Nanobody design against a Streptomyces CdiI immunity protein domain

The target was a CdiI immunity protein domain-containing protein from Streptomyces, or possibly one domain of it.

Target sequence: MDTNGTTPVADLLHWRGELPSLIKDAYAAETPAFLTRAHAAAATSKLLTGRARPDELTDWAQAVEFLEDLDFEAGQVDLLTQFLIEISTPELFEPITVELCRRWHHRLTRPTLPSSLEG

Starting nanobody: EVQLVESGGGLVQPGGSLRLSCAASGFTVSSPLDSWVRQAPGKGLEWVAVILSRHGSPDYVDSVKGRFTISRDNAKKSLYLQMNSLRAEDTAVYYCARRTRNLSSGGISQLVRGQGTLVTVSS

In silico complex, binder last:
């Protein structure tokens, strides 16, 4: 896990390698986790470019859910919570498909308006 | 073996309220995702409310938004569904469902549910 001095939790969030190793190292480290739109967008992009299977994206989302002290990018809690819930639980929501990931990637990468304008 | 037990169902008039509870036995409360699902007579299973237990936001099926509230009490290891402004179409068996996974042991993720509690909304 030698990536410019990043933590094992950061490596999992950035999905820098194979999930079994990333999960083992992240859970052993027990450092606080901070999920951003960029992390989520990159994970969907990995599926969209054929570098991850649908079941692997679900595994990634479930692993992120179980991280200690998981917190979210300011102003993005609703979006990122909805993302994790849907991706981690296809049996309750919808199957993980290219179409679903394209919609999510778009939502995760579009510019946001200041909260004072949207209310 | 994990067991989930729903309670709080009953007969109620339209416009009334009920509070459902879900208790877990035989296991710790370390679950990141909890949900309520329901099955109306002769119909399939429908998700109702979900909560991600850390800093996340709850979500609801459109038909119950503004009327139902999911909550979790980690100290009591309990999940709740507050149901207000009940309508006849809310008549169903309600189940809690919980993800059980211990990733540090390599465990398989499962969505576990209980036997359910019946809610009947009728005048």
């Amino acid at each position: 896990m030698d990536t410019n001095g990043t933590t094992p939790v950061a490596d999992l969030l950035h999905w820098r390698g194979e999930l079994p190793s990333l999960i083992k190292d992240a859970y052993a480290a027990e450092t606080p986790a901070f999920l951003t739109r960029a992390h989520a967008a990159a994970a969907t992009s990995k599926l969209l470019t054929g570098r991850a299977r649908p079941d692997e994206l679900t595994d990634w989302a479930q692993a992120v859910e179980f991280l200690e002290d998981l917190d979210f990018e300011a102003g993005q809690v609703d979006l990122l919570t909805q993302f994790l819930i849907e991706i981690s639980t296809p049996e309750l929501f919808e199957p993980i498909t290219v179409e679903l990931c394209r919609r999510w990637h778009h939502r995760l990468t579009r510019p946001t308006l200041p909260s004072s304008l949207e209310g | 073996e994990v067991q989930l037990v729903e309670s709080g169902g009953g007969l109620v008039q339209p416009g009334g309220s009920l509070r459902l509870s879900c208790a877990a036995s035989g296991f710790t409360v370390s679950s990141p995702l909890d949900s309520w699902v329901r099955q109306a007579p002769g119909k399939g299973l429908e998700w109702v409310a979900v909560i991600l237990s850390r800093h996340g936001s709850p979500d609801y099926v459109d038909s119950v938004k503004g009327r139902f509230t999911i909550s979790r009490d980690n100290a009591k290891k309990s999940l709740y569904l507050q149901m207000n402004s009940l309508r006849a179409e809310d008549t169903a068996v309600y189940y809690c469902a919980r993800r059980t996974r211990n990733l540090s042991s390599g465990g398989i993720s499962q969505l576990v549910r209980g036997q359910g509690t019946l809610v009947t909304v009728s005048s």

Nothing here was measured: the structures were predicted, and every binding outcome was inferred from them. Residues are numbered sequentially along each chain, without an antibody scheme.

The starting design sat against the target's helices and an adjoining acidic stretch. In CDR1, P32 lay against target E65 and F66, and L33 against I85. In CDR2, V50 and L52 also covered target I85, R54 formed salt bridges with target E68 and D69, and H55 and S57 made further contacts. From CDR3, R99 reached among target Q62, E65, F66, S88 and T89, while L111 met target L92. Framework W47 rested on target F93.

1. The first mutant combined R99L and S109Q, and its computed binding went down sharply. R99 had formed a salt bridge with target E65 and hydrogen bonds with S88 and T89, while S109 had hydrogen-bonded to target Q62. Leucine cannot supply arginine's polar contacts, and glutamine needs more room than serine. The mutant could not be placed reliably on the target, and either swap may have contributed.

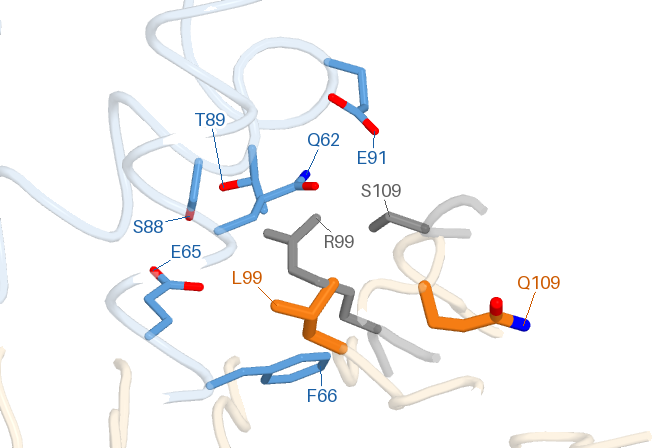
R99L and S109Q near target Q62, E65, F66 and S88, with old side chains gray, new ones orange and target residues blue. Each close-up shows one of several predicted models, with close polar atoms joined by dashes; the text follows the consensus of the predictions, so the two can differ.

2. With R99W and L103I, the nanobody was predicted to bind far worse than the start. L103 had only grazed target Y27, so R99 had much more to lose. A bulky, uncharged tryptophan plausibly suited that polar site poorly, though no dependable binding position emerged to show it. The start remained the working design.

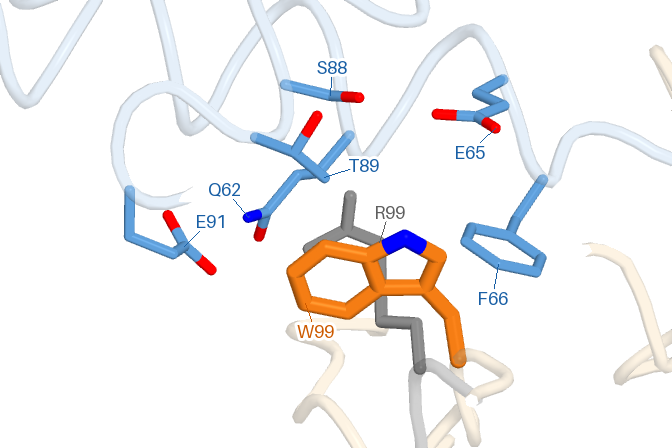
R99W among target Q62, E65, F66, S88, T89 and E91.

3. Swapping in H55K and G107F sent computed binding up. K55 kept the histidine's contacts with target D71 and F72 and added a salt bridge to D71, although binder R54 lost its bridge to D69. Where glycine had made no lasting contact, F107 lay against target Y27, A63 and F66. Both the charge pairing and the covering of a largely aromatic patch may have helped, and both swaps entered the working design.

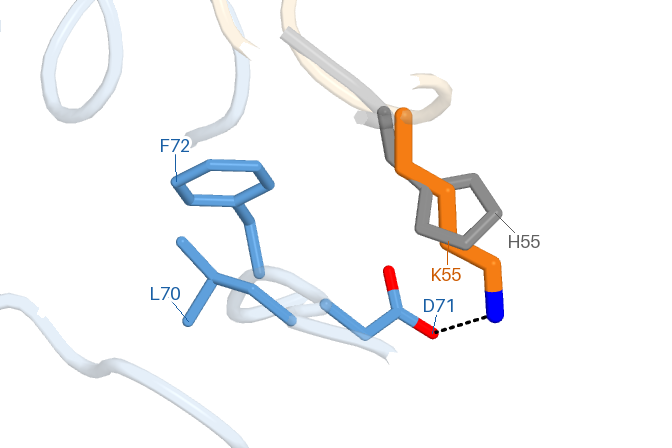
H55K beside target L70, D71 and F72.

4. The mutant carrying S57Y and R99Y was predicted to bind worse than the working design. Y57 exchanged serine's contacts with target D78 and T81 for a hydrogen bond to D71 and packing against F72 and V77. Y99 hydrogen-bonded to target E91 and the S88 backbone but lacked the salt bridge to E65. Losing that charge was a possible cause, though the swaps were not separated. Neither was kept.

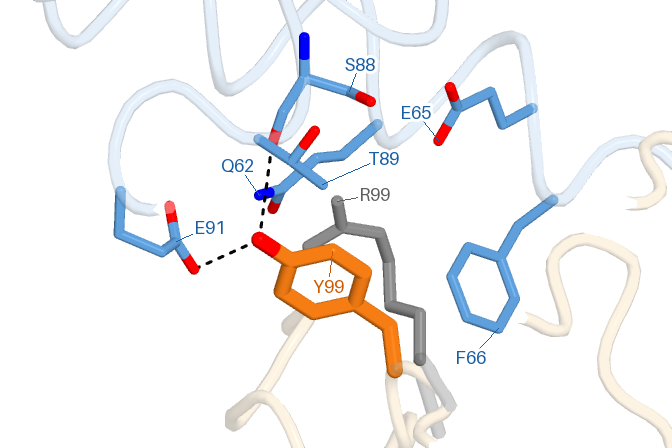
R99Y with target E65, F66, S88, T89 and E91.

5. V50T alone raised computed binding and was carried forward. Valine and threonine both rested against target I85, so the contacts did not explain the gain. The two have nearly the same branched shape, with a hydroxyl in threonine replacing a methyl group.

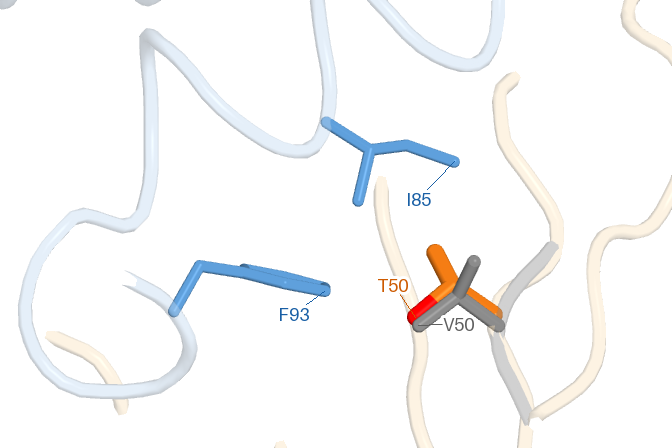
V50T next to target I85 and F93.

6. With R99K as the only swap, computed binding went down. Lysine still touched target F66 and T89 and hydrogen-bonded to the S88 backbone, but it lost the E65 salt bridge, the Q62 contact and the other hydrogen bonds to S88 and T89. Positive charge alone was apparently insufficient. Arginine's longer reach and broad guanidinium group probably let it engage more partners at once, and it stayed.

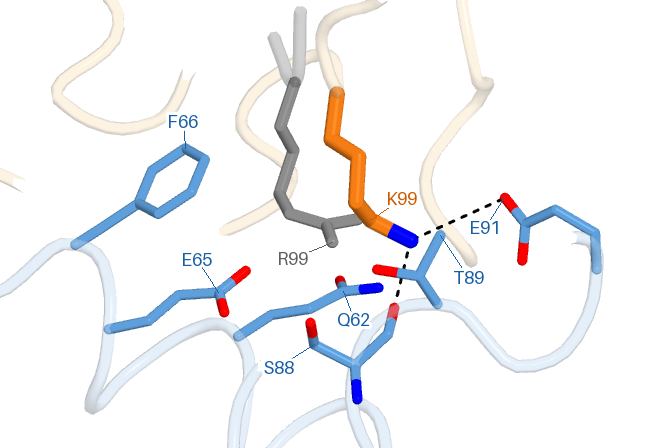
R99K among target Q62, E65, F66, S88 and T89.

7. Together, L52I and R101L gave a mutant predicted to bind far worse, and it was set aside. L52 had touched target E65, T81, L84 and I85, whereas I52 reached only F72 and T81. L101 kept arginine's contact with target F66 and added Y27. The lost contacts clustered in CDR2, suggesting that isoleucine, which branches nearer the backbone, fitted poorly, although it was never tried alone.

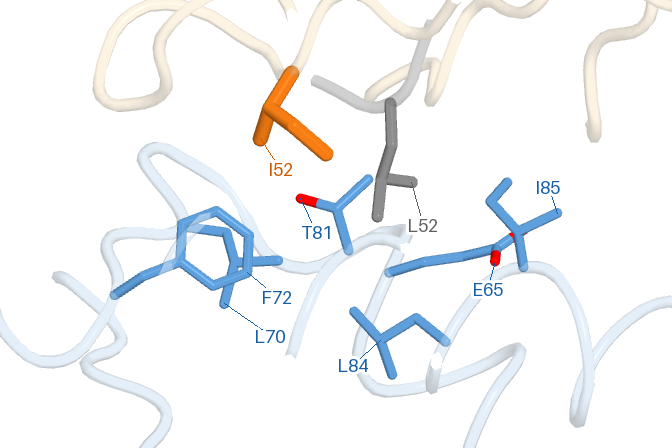
L52I with target E65, F72, T81, L84 and I85.

8. Under R99D and R101K, computed binding fell steeply, and neither swap was retained. No trustworthy arrangement of the complex was found, leaving the new contacts unknown. Lysine preserved the charge at binder position 101, but aspartate put a short, negative side chain where R99 had paired with target E65. Repulsion and lost reach were reasonable suspects.

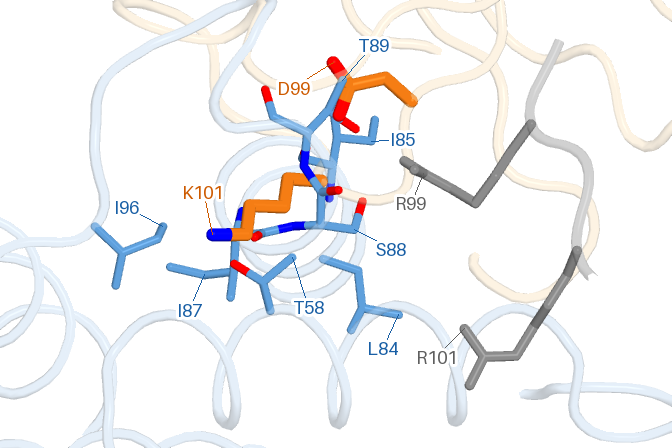
R99D and R101K laid onto the earlier design's pose, with target L84, I85, S88 and T89.

9. The pair S57Y and L103Y was predicted to bind better and joined the working design. Y57 gave up target D78 and T81 to hydrogen-bond with D71 and lie against D71, F72 and V77. Y103 settled on target Y27, where leucine had held no stable contact. Binder S53 also gained a hydrogen bond to the target L70 backbone, while R99 lost one to S88. The added aromatic packing may have outweighed such losses. Since S57Y also appeared in mutant 4, R99Y became the likelier source of that decline.

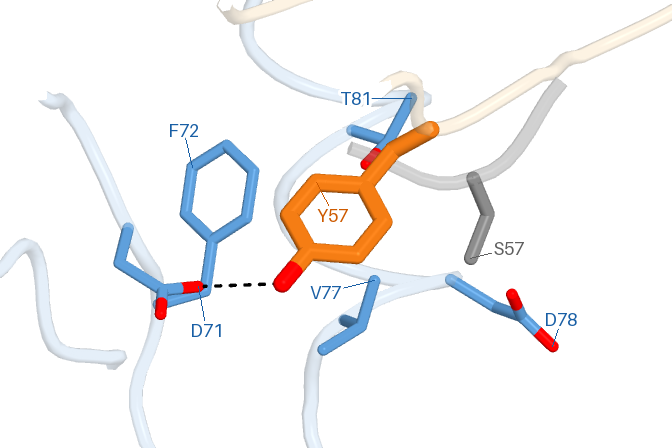
S57Y beside target D71, F72, V77, D78 and T81.

10. Two proline swaps, L33P and K55P, lowered computed binding and were dropped. P33 lost leucine's contact with target E65, and P55 touched target L70 instead of pairing with D71. The nanobody shifted, bringing its D34 close to the similarly charged target E65 and breaking its S53 hydrogen bond. Proline's restricted backbone may have reshaped either loop.

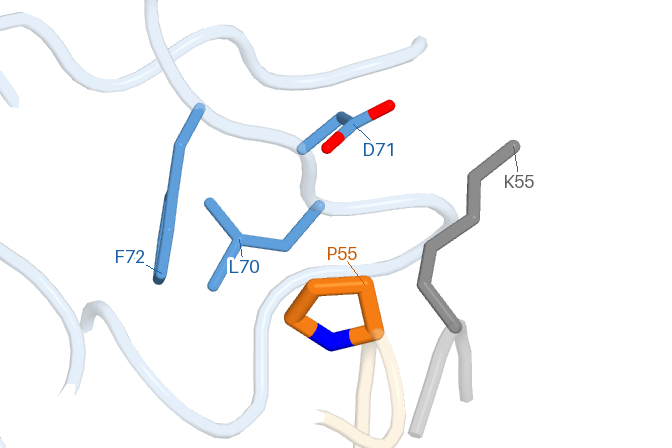
K55P near target L70, D71 and F72.

11. Computed binding went up with P58T and S109T, and both were kept. Binder position 58 only brushed target T81 before and after. T109 preserved serine's hydrogen bond to target Q62 and also packed against it, plausibly through its extra methyl group. That was the visible gain, but removing a proline could have mattered too.

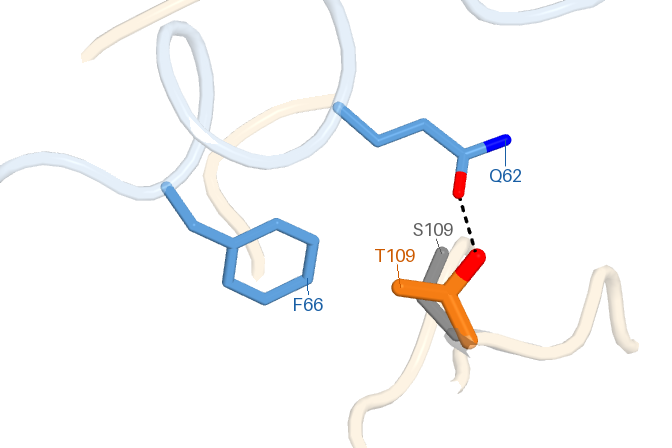
S109T beside target Q62 and F66.

12. The R54Y and T109H mutant was predicted to bind far worse, so the working design stood. Y54 lay against target E68 and D69 without arginine's salt bridges. H109 lost threonine's hydrogen bond to target Q62 and merely skimmed D59 and Q62. Binder S53 also lost its hydrogen bond to target L70. Each swap removed a well-matched polar interaction, so both may have been costly.

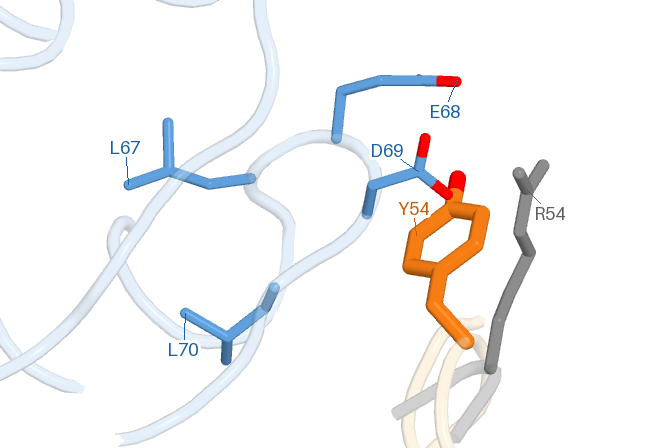
R54Y with target L67, E68, D69 and L70.

13. Combining the reversion T50V with R101L drove computed binding far down, and the mutant was discarded. V50 still met target I85, while L101 kept target F66 but lost Y27, which R101 had by then come to touch. Elsewhere, the salt bridges from binder R54 to target D69 and from binder K55 to target D71 disappeared, suggesting a wider disturbance of CDR2.

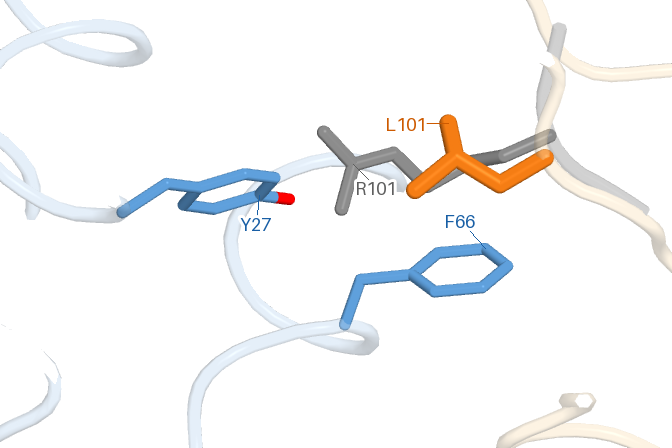
R101L beside target Y27 and F66.

14. On its own, R101L left computed binding about level and was not adopted. Leucine again retained target F66 and lost Y27, so neither that contact nor the arginine's charge seemed essential. This pointed to T50V, alone or in combination, as the cause of the preceding fall, in agreement with mutant 5. It also strengthened the case against L52I in mutant 7.

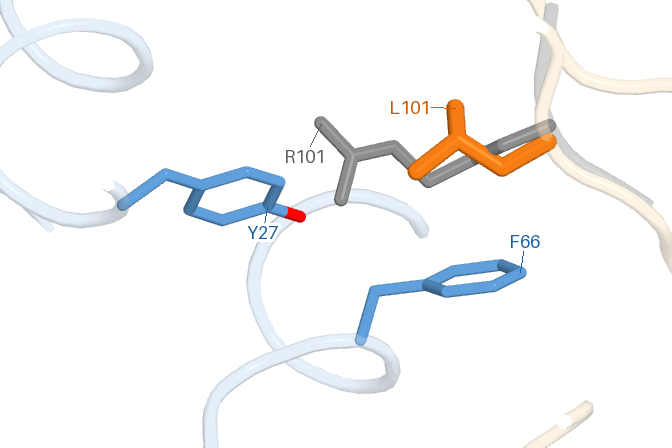
The single swap R101L with target Y27 and F66.

15. With K55Y and L111H, the nanobody was predicted to bind far worse, and neither swap was kept. K55 had paired with target D71, and L111 had lain against target E91 and L92. The mutant had no convincing placement from which to read new contacts. Removing the charge at one site, or adding a polar ring at the other, could each have hurt.

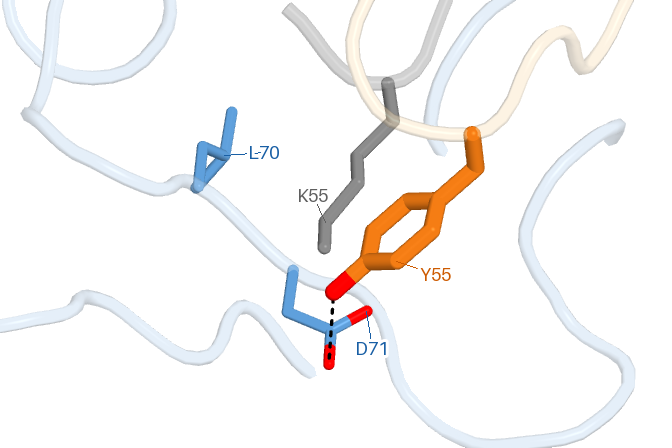
K55Y near target L70 and D71.

16. K55R with R101L was predicted to bind about as well as the working design, which stayed unchanged. R55 maintained the salt bridge to target D71 and added one to D69, while L101 again touched only target F66. Because R101L alone had been neutral, arginine and lysine appeared interchangeable at position 55. The extra salt bridge brought no evident benefit.

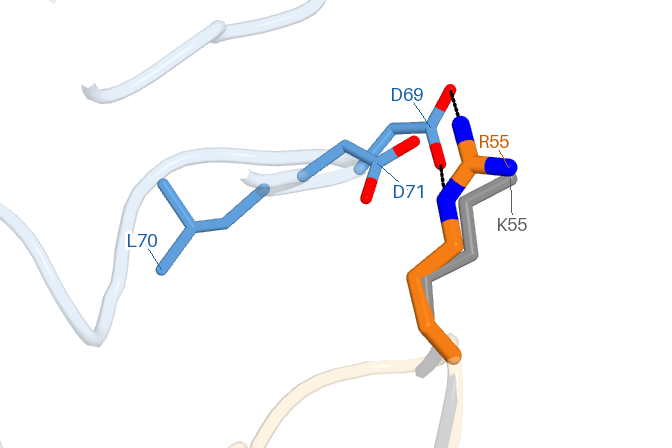
K55R beside target D69, L70 and D71.

The best design overall was mutant 11, carrying V50T, H55K, S57Y, P58T, L103Y, G107F and S109T. It was predicted to bind far better than the start, with a confidently modelled interface.

Final sequence: EVQLVESGGGLVQPGGSLRLSCAASGFTVSSPLDSWVRQAPGKGLEWVATILSRKGYTDYVDSVKGRFTISRDNAKKSLYLQMNSLRAEDTAVYYCARRTRNYSSGFITQLVRGQGTLVTVSS

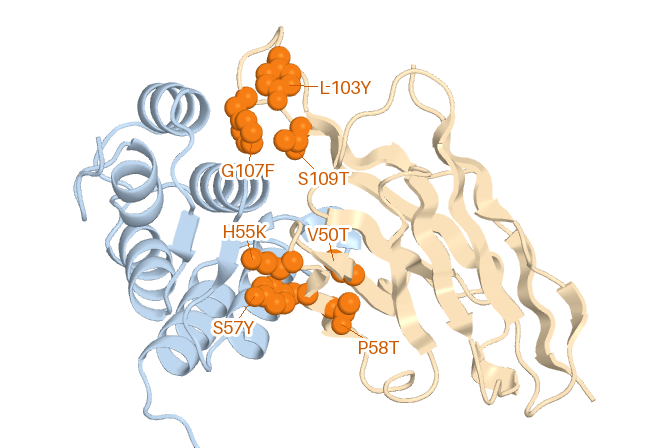
The whole final complex, with the target pale blue, the binder pale orange and side chains that differ from the start as orange spheres.

The predictions favored a binder that met this target's acidic stretch with positive charge: R54 facing target E68 and D69, and lysine or arginine at 55 facing target D71. At binder position 99 they favored arginine specifically, which in the final design contacted target Q62, F66 and the S88 backbone, with its salt bridge now to E91. Aromatic side chains featured in improved designs, though always alongside another swap: F107 on the target patch of I23, Y27, A63 and F66, Y57 against target F72 and V77, and Y103 near target Y27.

Among the smaller binder side chains, the predictions favored threonine at 50 against target I85 and, less certainly, leucine at 52, leucine at 111 and a compact hydrogen-bonding threonine at 109 beside target Q62. Position 101 tolerated either arginine or leucine. The clearest things to avoid were replacing R99 and restoring valine at 50. Paired swaps also cautioned against removing the positive charge at 54 or 55, isoleucine at 52, proline at 33 or 55, and histidine at 109 or 111.